A nanobody against bacterial holo-[acyl-carrier-protein] synthase

A tryptophan on a loop was the most distinctive residue of this site on bacterial holo-[acyl-carrier-protein] synthase. Nearby helices supplied leucines and phenylalanines, with charged residues among them. All structures and binding changes described here were computed by a model, and none was measured.

Target sequence: MIVGMGIDIVEVARVEALWRENPEAFTRRAFTDIEITYCTGRERPAQHLAARFAVKEAALKALGTGWAQGLGLRDVEVLRDEAGKPSLRLLGAAKTRADALGVTATHVSLSHTEHYACATVILEVR

Starting nanobody: QVQLVESGGGLVQPGGSLRLSCAASGSTISFYAMGWYRQAPGEQRESVASMNFLGGTEYADSVKGRFTISRDNAKNTVALQMNSLKPEDTAVYYCHALDLDGTRSSNYWGQGTQVTVSS

Modelled complex:
Amino acid sequence: MIVGMGIDIVEVARVEALWRENPEAFTRRAFTDIEITYCTGRERPAQHLAARFAVKEAALKALGTGWAQGLGLRDVEVLRDEAGKPSLRLLGAAKTRADALGVTATHVSLSHTEHYACATVILEVR
Amino acid sequence: QVQLVESGGGLVQPGGSLRLSCAASGSTISFYAMGWYRQAPGEQRESVASMNFLGGTEYADSVKGRFTISRDNAKNTVALQMNSLKPEDTAVYYCHALDLDGTRSSNYWGQGTQVTVSS
């Protein structure tokens, strides 16, 4: 049973501009060390950062808590499984909220072009 | 660390417009998620509009198409343009800032400004 779903679209240029202006402050507020290491190791880091930002926004929408509930962007971590497929780890307040909803499975898909990144997140109770 | 002061509330007839402003001091709002909330008497405070620090916006269903949130990081301000106002929009409106630094979050609220929609 699906108990939450979210989608988000992010302009790569906005991510690149903010990252260029304040690289350390931007990355520390939104991304975990795992995510930073992966994204900055890519040819075009801004596209990968934007995709992960879109995942985080989609996940927060899927949880349905709004911004005022103390959830942080670093509470949603984008990982890769053994096959290289994106997967989702919920931490801290996001994990607590998901557990309260009875979430037992998460699904994530993301894609990007030179100009845009998008992501969708589905939360399930199995 | 951030202090928020709302202005622009008042009495307006149904169908009218108001523009709320929120001036921030003590810190820049560049990396804050900013929002507007409202609370009518006897009700819980509810989110009206929000904007993440990359400019992505969310609106309550009841205000979509009528309200617009905007921010000006250079002036350290956030605004809410409210059009086609209805009696149901009567509430105290609060500016909200959310700092998502690290694994902690900090909420900051203004004192509120009254909006009354009545004929």

Residues were numbered sequentially along each chain, not by an antibody scheme. At the start, the binder's F31, F53 and L54 covered a hydrophobic patch around the target's L18, F26 and F53, while its E58 and D99 formed salt bridges with the target's K61 and R29. Each candidate added one mutation to the running best.

The predicted affinity of the F31I variant, set against the starting design, came out behind. In CDR1, the phenylalanine had rested on the target's L18, N22, A25, F26 and R29. Isoleucine gave no reliable pose, so its contacts were unknown, but a smaller, branched side chain may have covered this surface poorly.

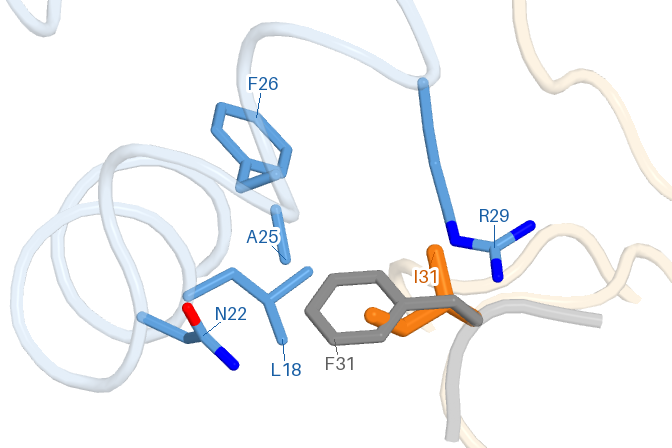
F31I near the target's L18, N22, A25, F26 and R29, with the old side chain gray, the new one orange and target residues blue. Each close-up shows one of several predicted models, with close polar atoms joined by dashes; the description keeps to bonds found in a majority of the models.

By the model's reckoning, the L54V variant was a far stronger binder, and it became the running best. In CDR2, valine kept leucine's contacts with the target's V15, L18 and F53, though the backbone hydrogen bond to R14 was lost at this position. In CDR3, G102, T103 and S105 gained contacts with the target's R29, D75 and L71, respectively. The shorter side chain may have let the whole binder settle more closely.

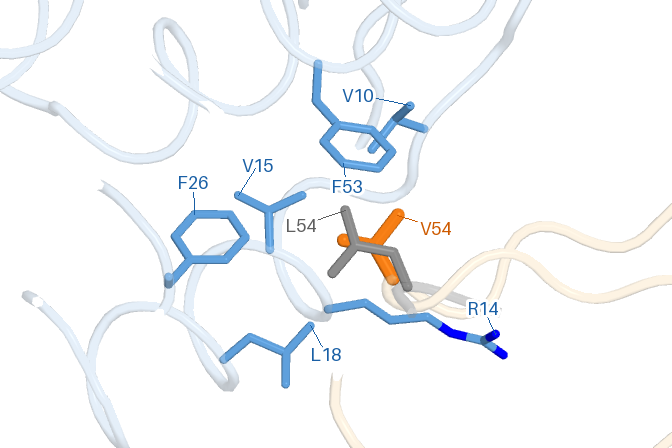
L54V beside the target's R14, V15, L18 and F53.

With S105N, the complex was predicted to be less stable. The CDR3 serine had hydrogen-bonded to the target's backbone at G70 and L71, whereas asparagine only grazed Q69 and G70. The binder's G102 also lost backbone bonds to L73 and R74. A short hydroxyl side chain apparently suited the spacing here.

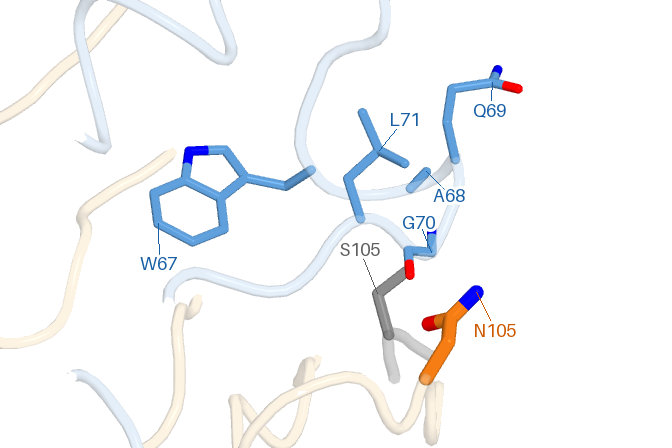
S105N beside the target's Q69, G70 and L71.

The computed consequence of F53L was weakened binding. The binder's CDR2 phenylalanine had reached the target's L18, F26, F53 and L73, but leucine reached only L18. Hydrophobicity alone seemed insufficient without a ring broad enough to span the patch.

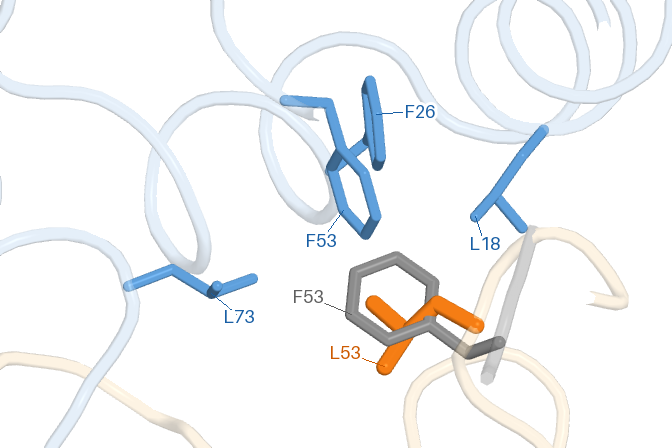
The binder's F53L among the target's L18, F26, F53 and L73.

N52R counted as a predicted loss for binding. In CDR2, asparagine had lain against the target's E57. Arginine made a salt bridge with it and touched W67, but the binder's E58 lost its bridge to K61, and G55 and G102 lost backbone bonds. Accommodating the long side chain probably cost more than the new ion pair returned.

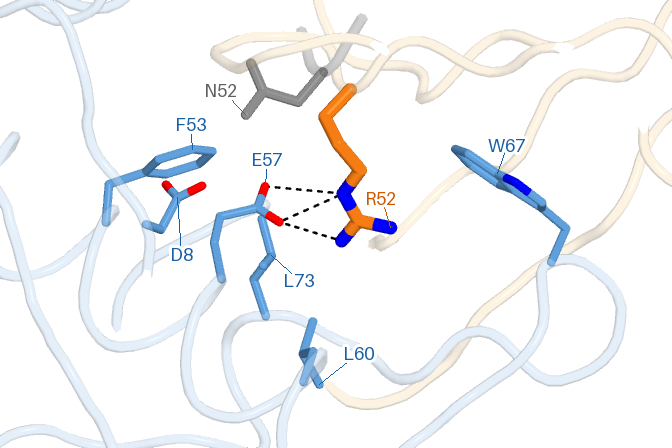
N52R near the target's E57 and W67.

The modelled affinity of G55R fell far behind that of the running best. The CDR2 glycine had hydrogen-bonded through its backbone to the target's R14, and the variant had no dependable pose. Crowding, repulsion from R14 or the loss of glycine's backbone freedom could each have contributed.

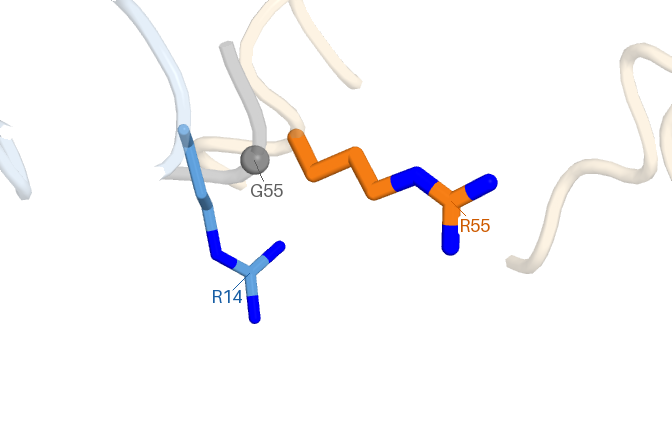
G55R beside the target's R14.

The model rated the F31W variant a stronger binder, and the mutation was kept. Tryptophan preserved phenylalanine's contacts with the target's A25, F26 and R29 and added N22. Together with the isoleucine result, this suggested that the surface rewarded a broad, flat aromatic side chain.

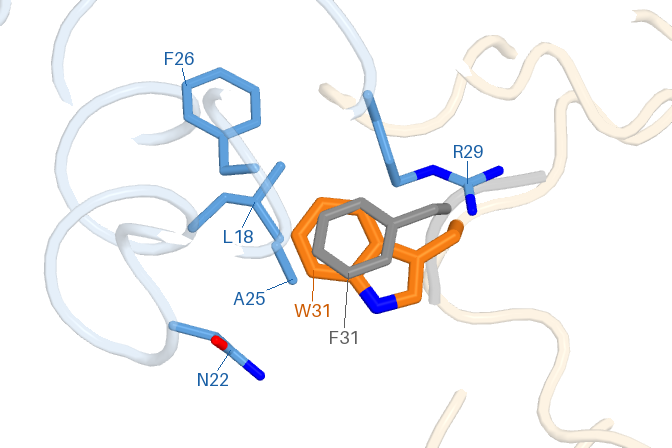
F31W against the target's N22, A25, F26 and R29.

Once the binder acquired D101Y, the complex was expected to be far less stable. The CDR3 aspartate had lain against the target's R29 and formed a salt bridge with it. Tyrosine yielded no trustworthy pose, plausibly because it removed the complementary charge and added bulk.

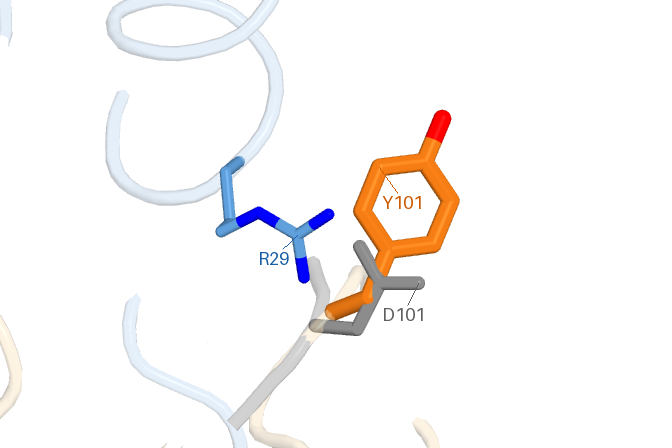
D101Y beside the target's R29.

E58R led to weaker predicted binding. The CDR2 glutamate had paired with the target's K61, despite lying near the like-charged D8. Arginine still touched K61 and bonded to the backbone of T65, but the salt bridge was gone, as was a hydrogen bond from the binder's Y37 to W67. Attraction to the lysine seemed to matter more than relief from the aspartate.

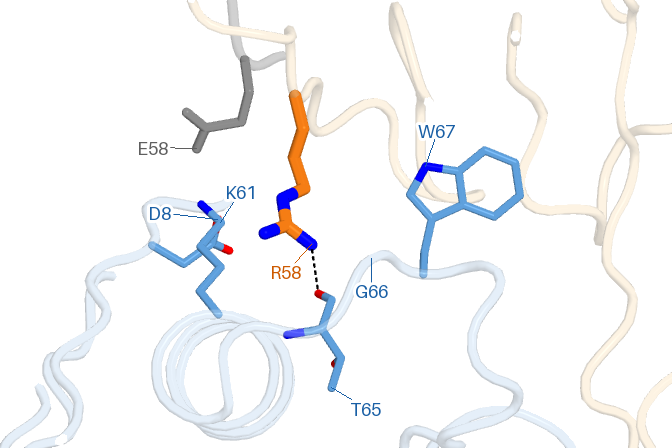
E58R near the target's D8, K61 and T65.

S105R was a heavy loss for binding in the prediction. Arginine kept serine's bond to the target's G70 backbone but exchanged the one to L71 for one to A68. Despite some gains elsewhere, the binder's Y37 lost its bond to W67 and L98 left A68. As with asparagine, a larger side chain appeared to disturb the fit along this target loop.

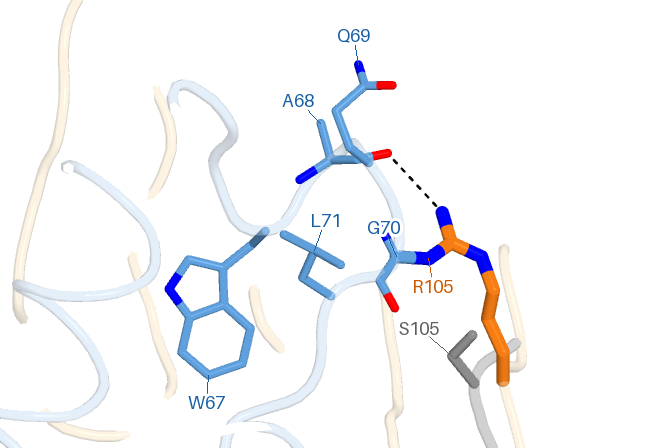
S105R beside the target's A68, G70 and L71, with the old binder overlaid on the new pose.

In computed affinity, L100I trailed the running best. This CDR3 position kept its backbone bond to the target's R29, but the side chain moved from L73 to G72. Isoleucine branches closer to the backbone than leucine, which may have kept it from the more hydrophobic partner.

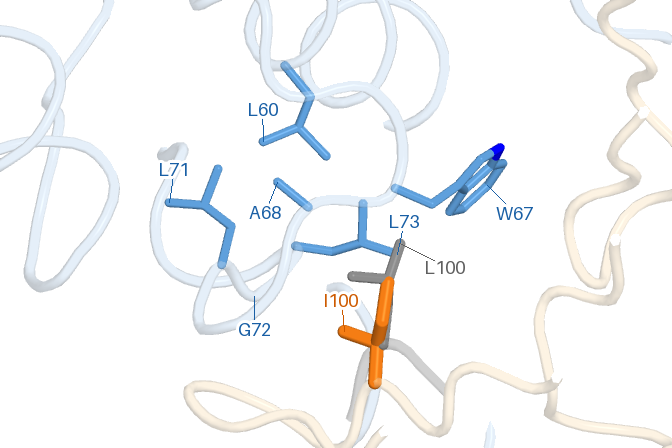
L100I near the target's L60, G72 and L73.

According to the model, the A33T variant bound more strongly, and it became the running best. Neither alanine nor threonine at this CDR1 position touched the target consistently, and the binder's L98 lost contact with W67. The contacts did not explain the gain.

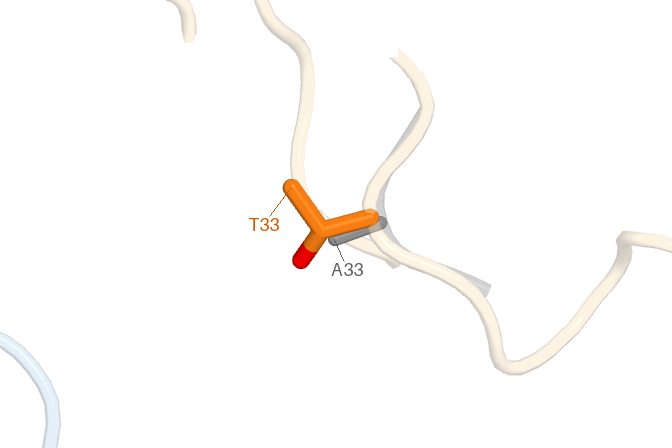
A33T, with no target residue close enough to be drawn.

V54Y made the modelled complex far less stable. Tyrosine gave up valine's contacts with the target's V15 and L18, kept F53, touched V10 and hydrogen-bonded to D8. The binder's N52 lost its bond to E57, and its F53 lost contact with F26. Valine, leucine and tyrosine together suggested a space best filled by a compact hydrophobic side chain.

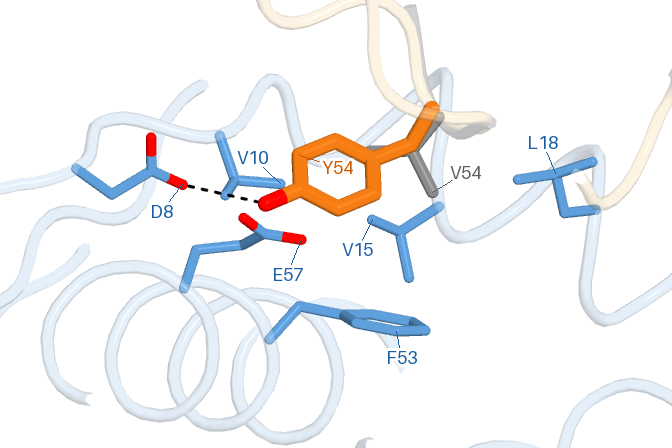
V54Y among the target's D8, V10, V15, L18 and F53.

The predicted result of R104L was greatly weakened binding. The CDR3 arginine had only brushed the target's G70, L71 and G72, and leucine made no lasting contact. Direct contacts explained little, but the binder's G55 and L100 lost backbone bonds to R14 and R29, so arginine may have supported the binding conformation indirectly.

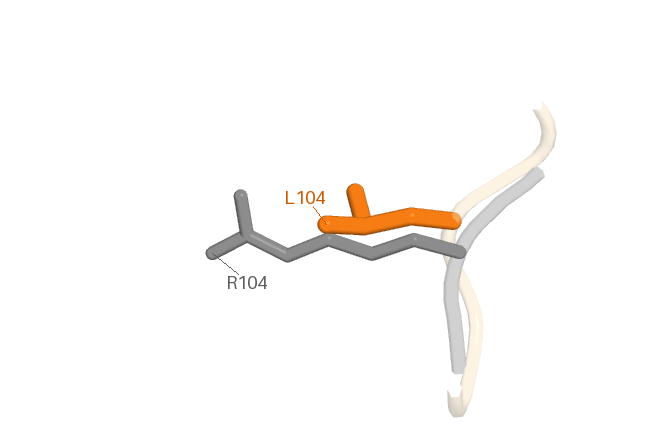
R104L, with the old binder overlaid on the new pose and no target residue near enough to be drawn.

G102Y ranked as a large loss for predicted binding. The CDR3 glycine had made backbone-to-backbone hydrogen bonds with the target's R29, L73 and R74. Tyrosine merely leaned on R74, and the binder's Y37 and H96 came away from W67. Such a close approach of backbones probably left no room for a ring.

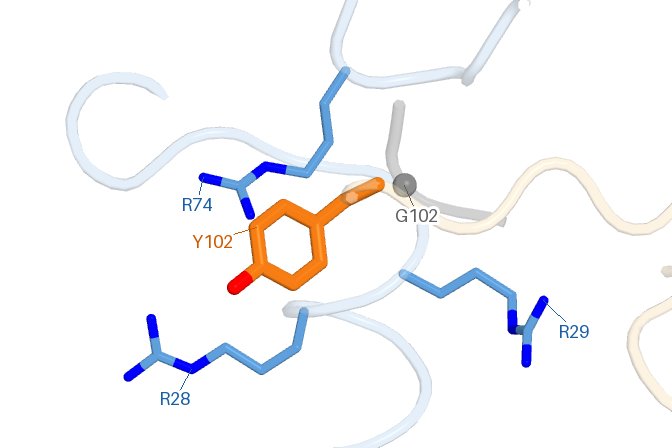
G102Y near the target's R28, R29 and R74.

The computed affinity of L100V came out far behind that of the running best. Leucine had by then been touching the target's L60 and L73. Valine kept L73 and the backbone bond to R29 but traded L60 for G72. Like isoleucine, it branches early, and its shorter reach may have made the fit poorer still.

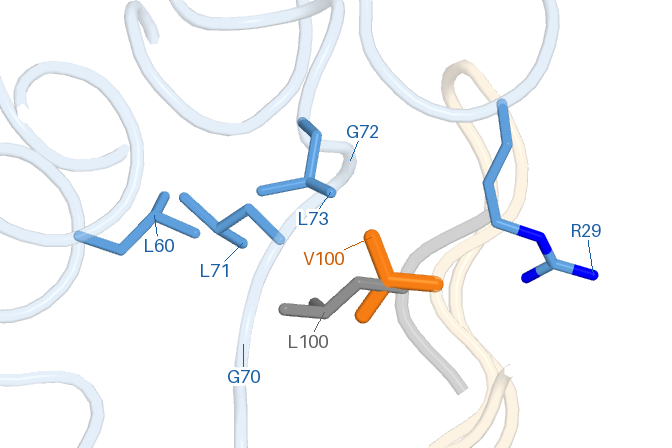
L100V near the target's R29, L60, G72 and L73.

The best design overall was F31W/A33T/L54V, which had a confidently modelled interface and was predicted to bind far more strongly than the start.

Final nanobody: QVQLVESGGGLVQPGGSLRLSCAASGSTISWYTMGWYRQAPGEQRESVASMNFVGGTEYADSVKGRFTISRDNAKNTVALQMNSLKPEDTAVYYCHALDLDGTRSSNYWGQGTQVTVSS

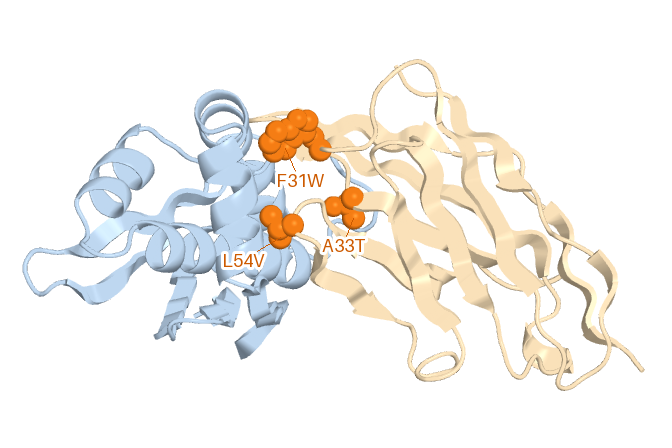
The final complex, with the target pale blue, the binder pale orange and the side chains that differ from the start shown as orange spheres.

Against this target, the predictions favored hydrophobic side chains of particular shapes: tryptophan at binder position 31, phenylalanine at 53, compact valine at 54, and leucine at 100 reaching toward the target's L60 and L73. They favored acidic residues at 58 and 101, facing the target's K61 and R29, and small residues at the hydrogen-bonding positions N52, G55, G102 and S105. The binder's T33 and R104 were preferred despite little or no direct contact. Its D99 paired with R29, and its Y37, H96, N107 and W109 surrounded the target's W67, though these positions were never varied.

The changes to avoid, by the same predictions, were aliphatic replacements for the aromatic rings at 31 and 53, early branching at 100, removal of the acids at 58 and 101, and added bulk at 52, 54, 55, 102 or 105, even where it offered a new salt bridge or hydrogen bond.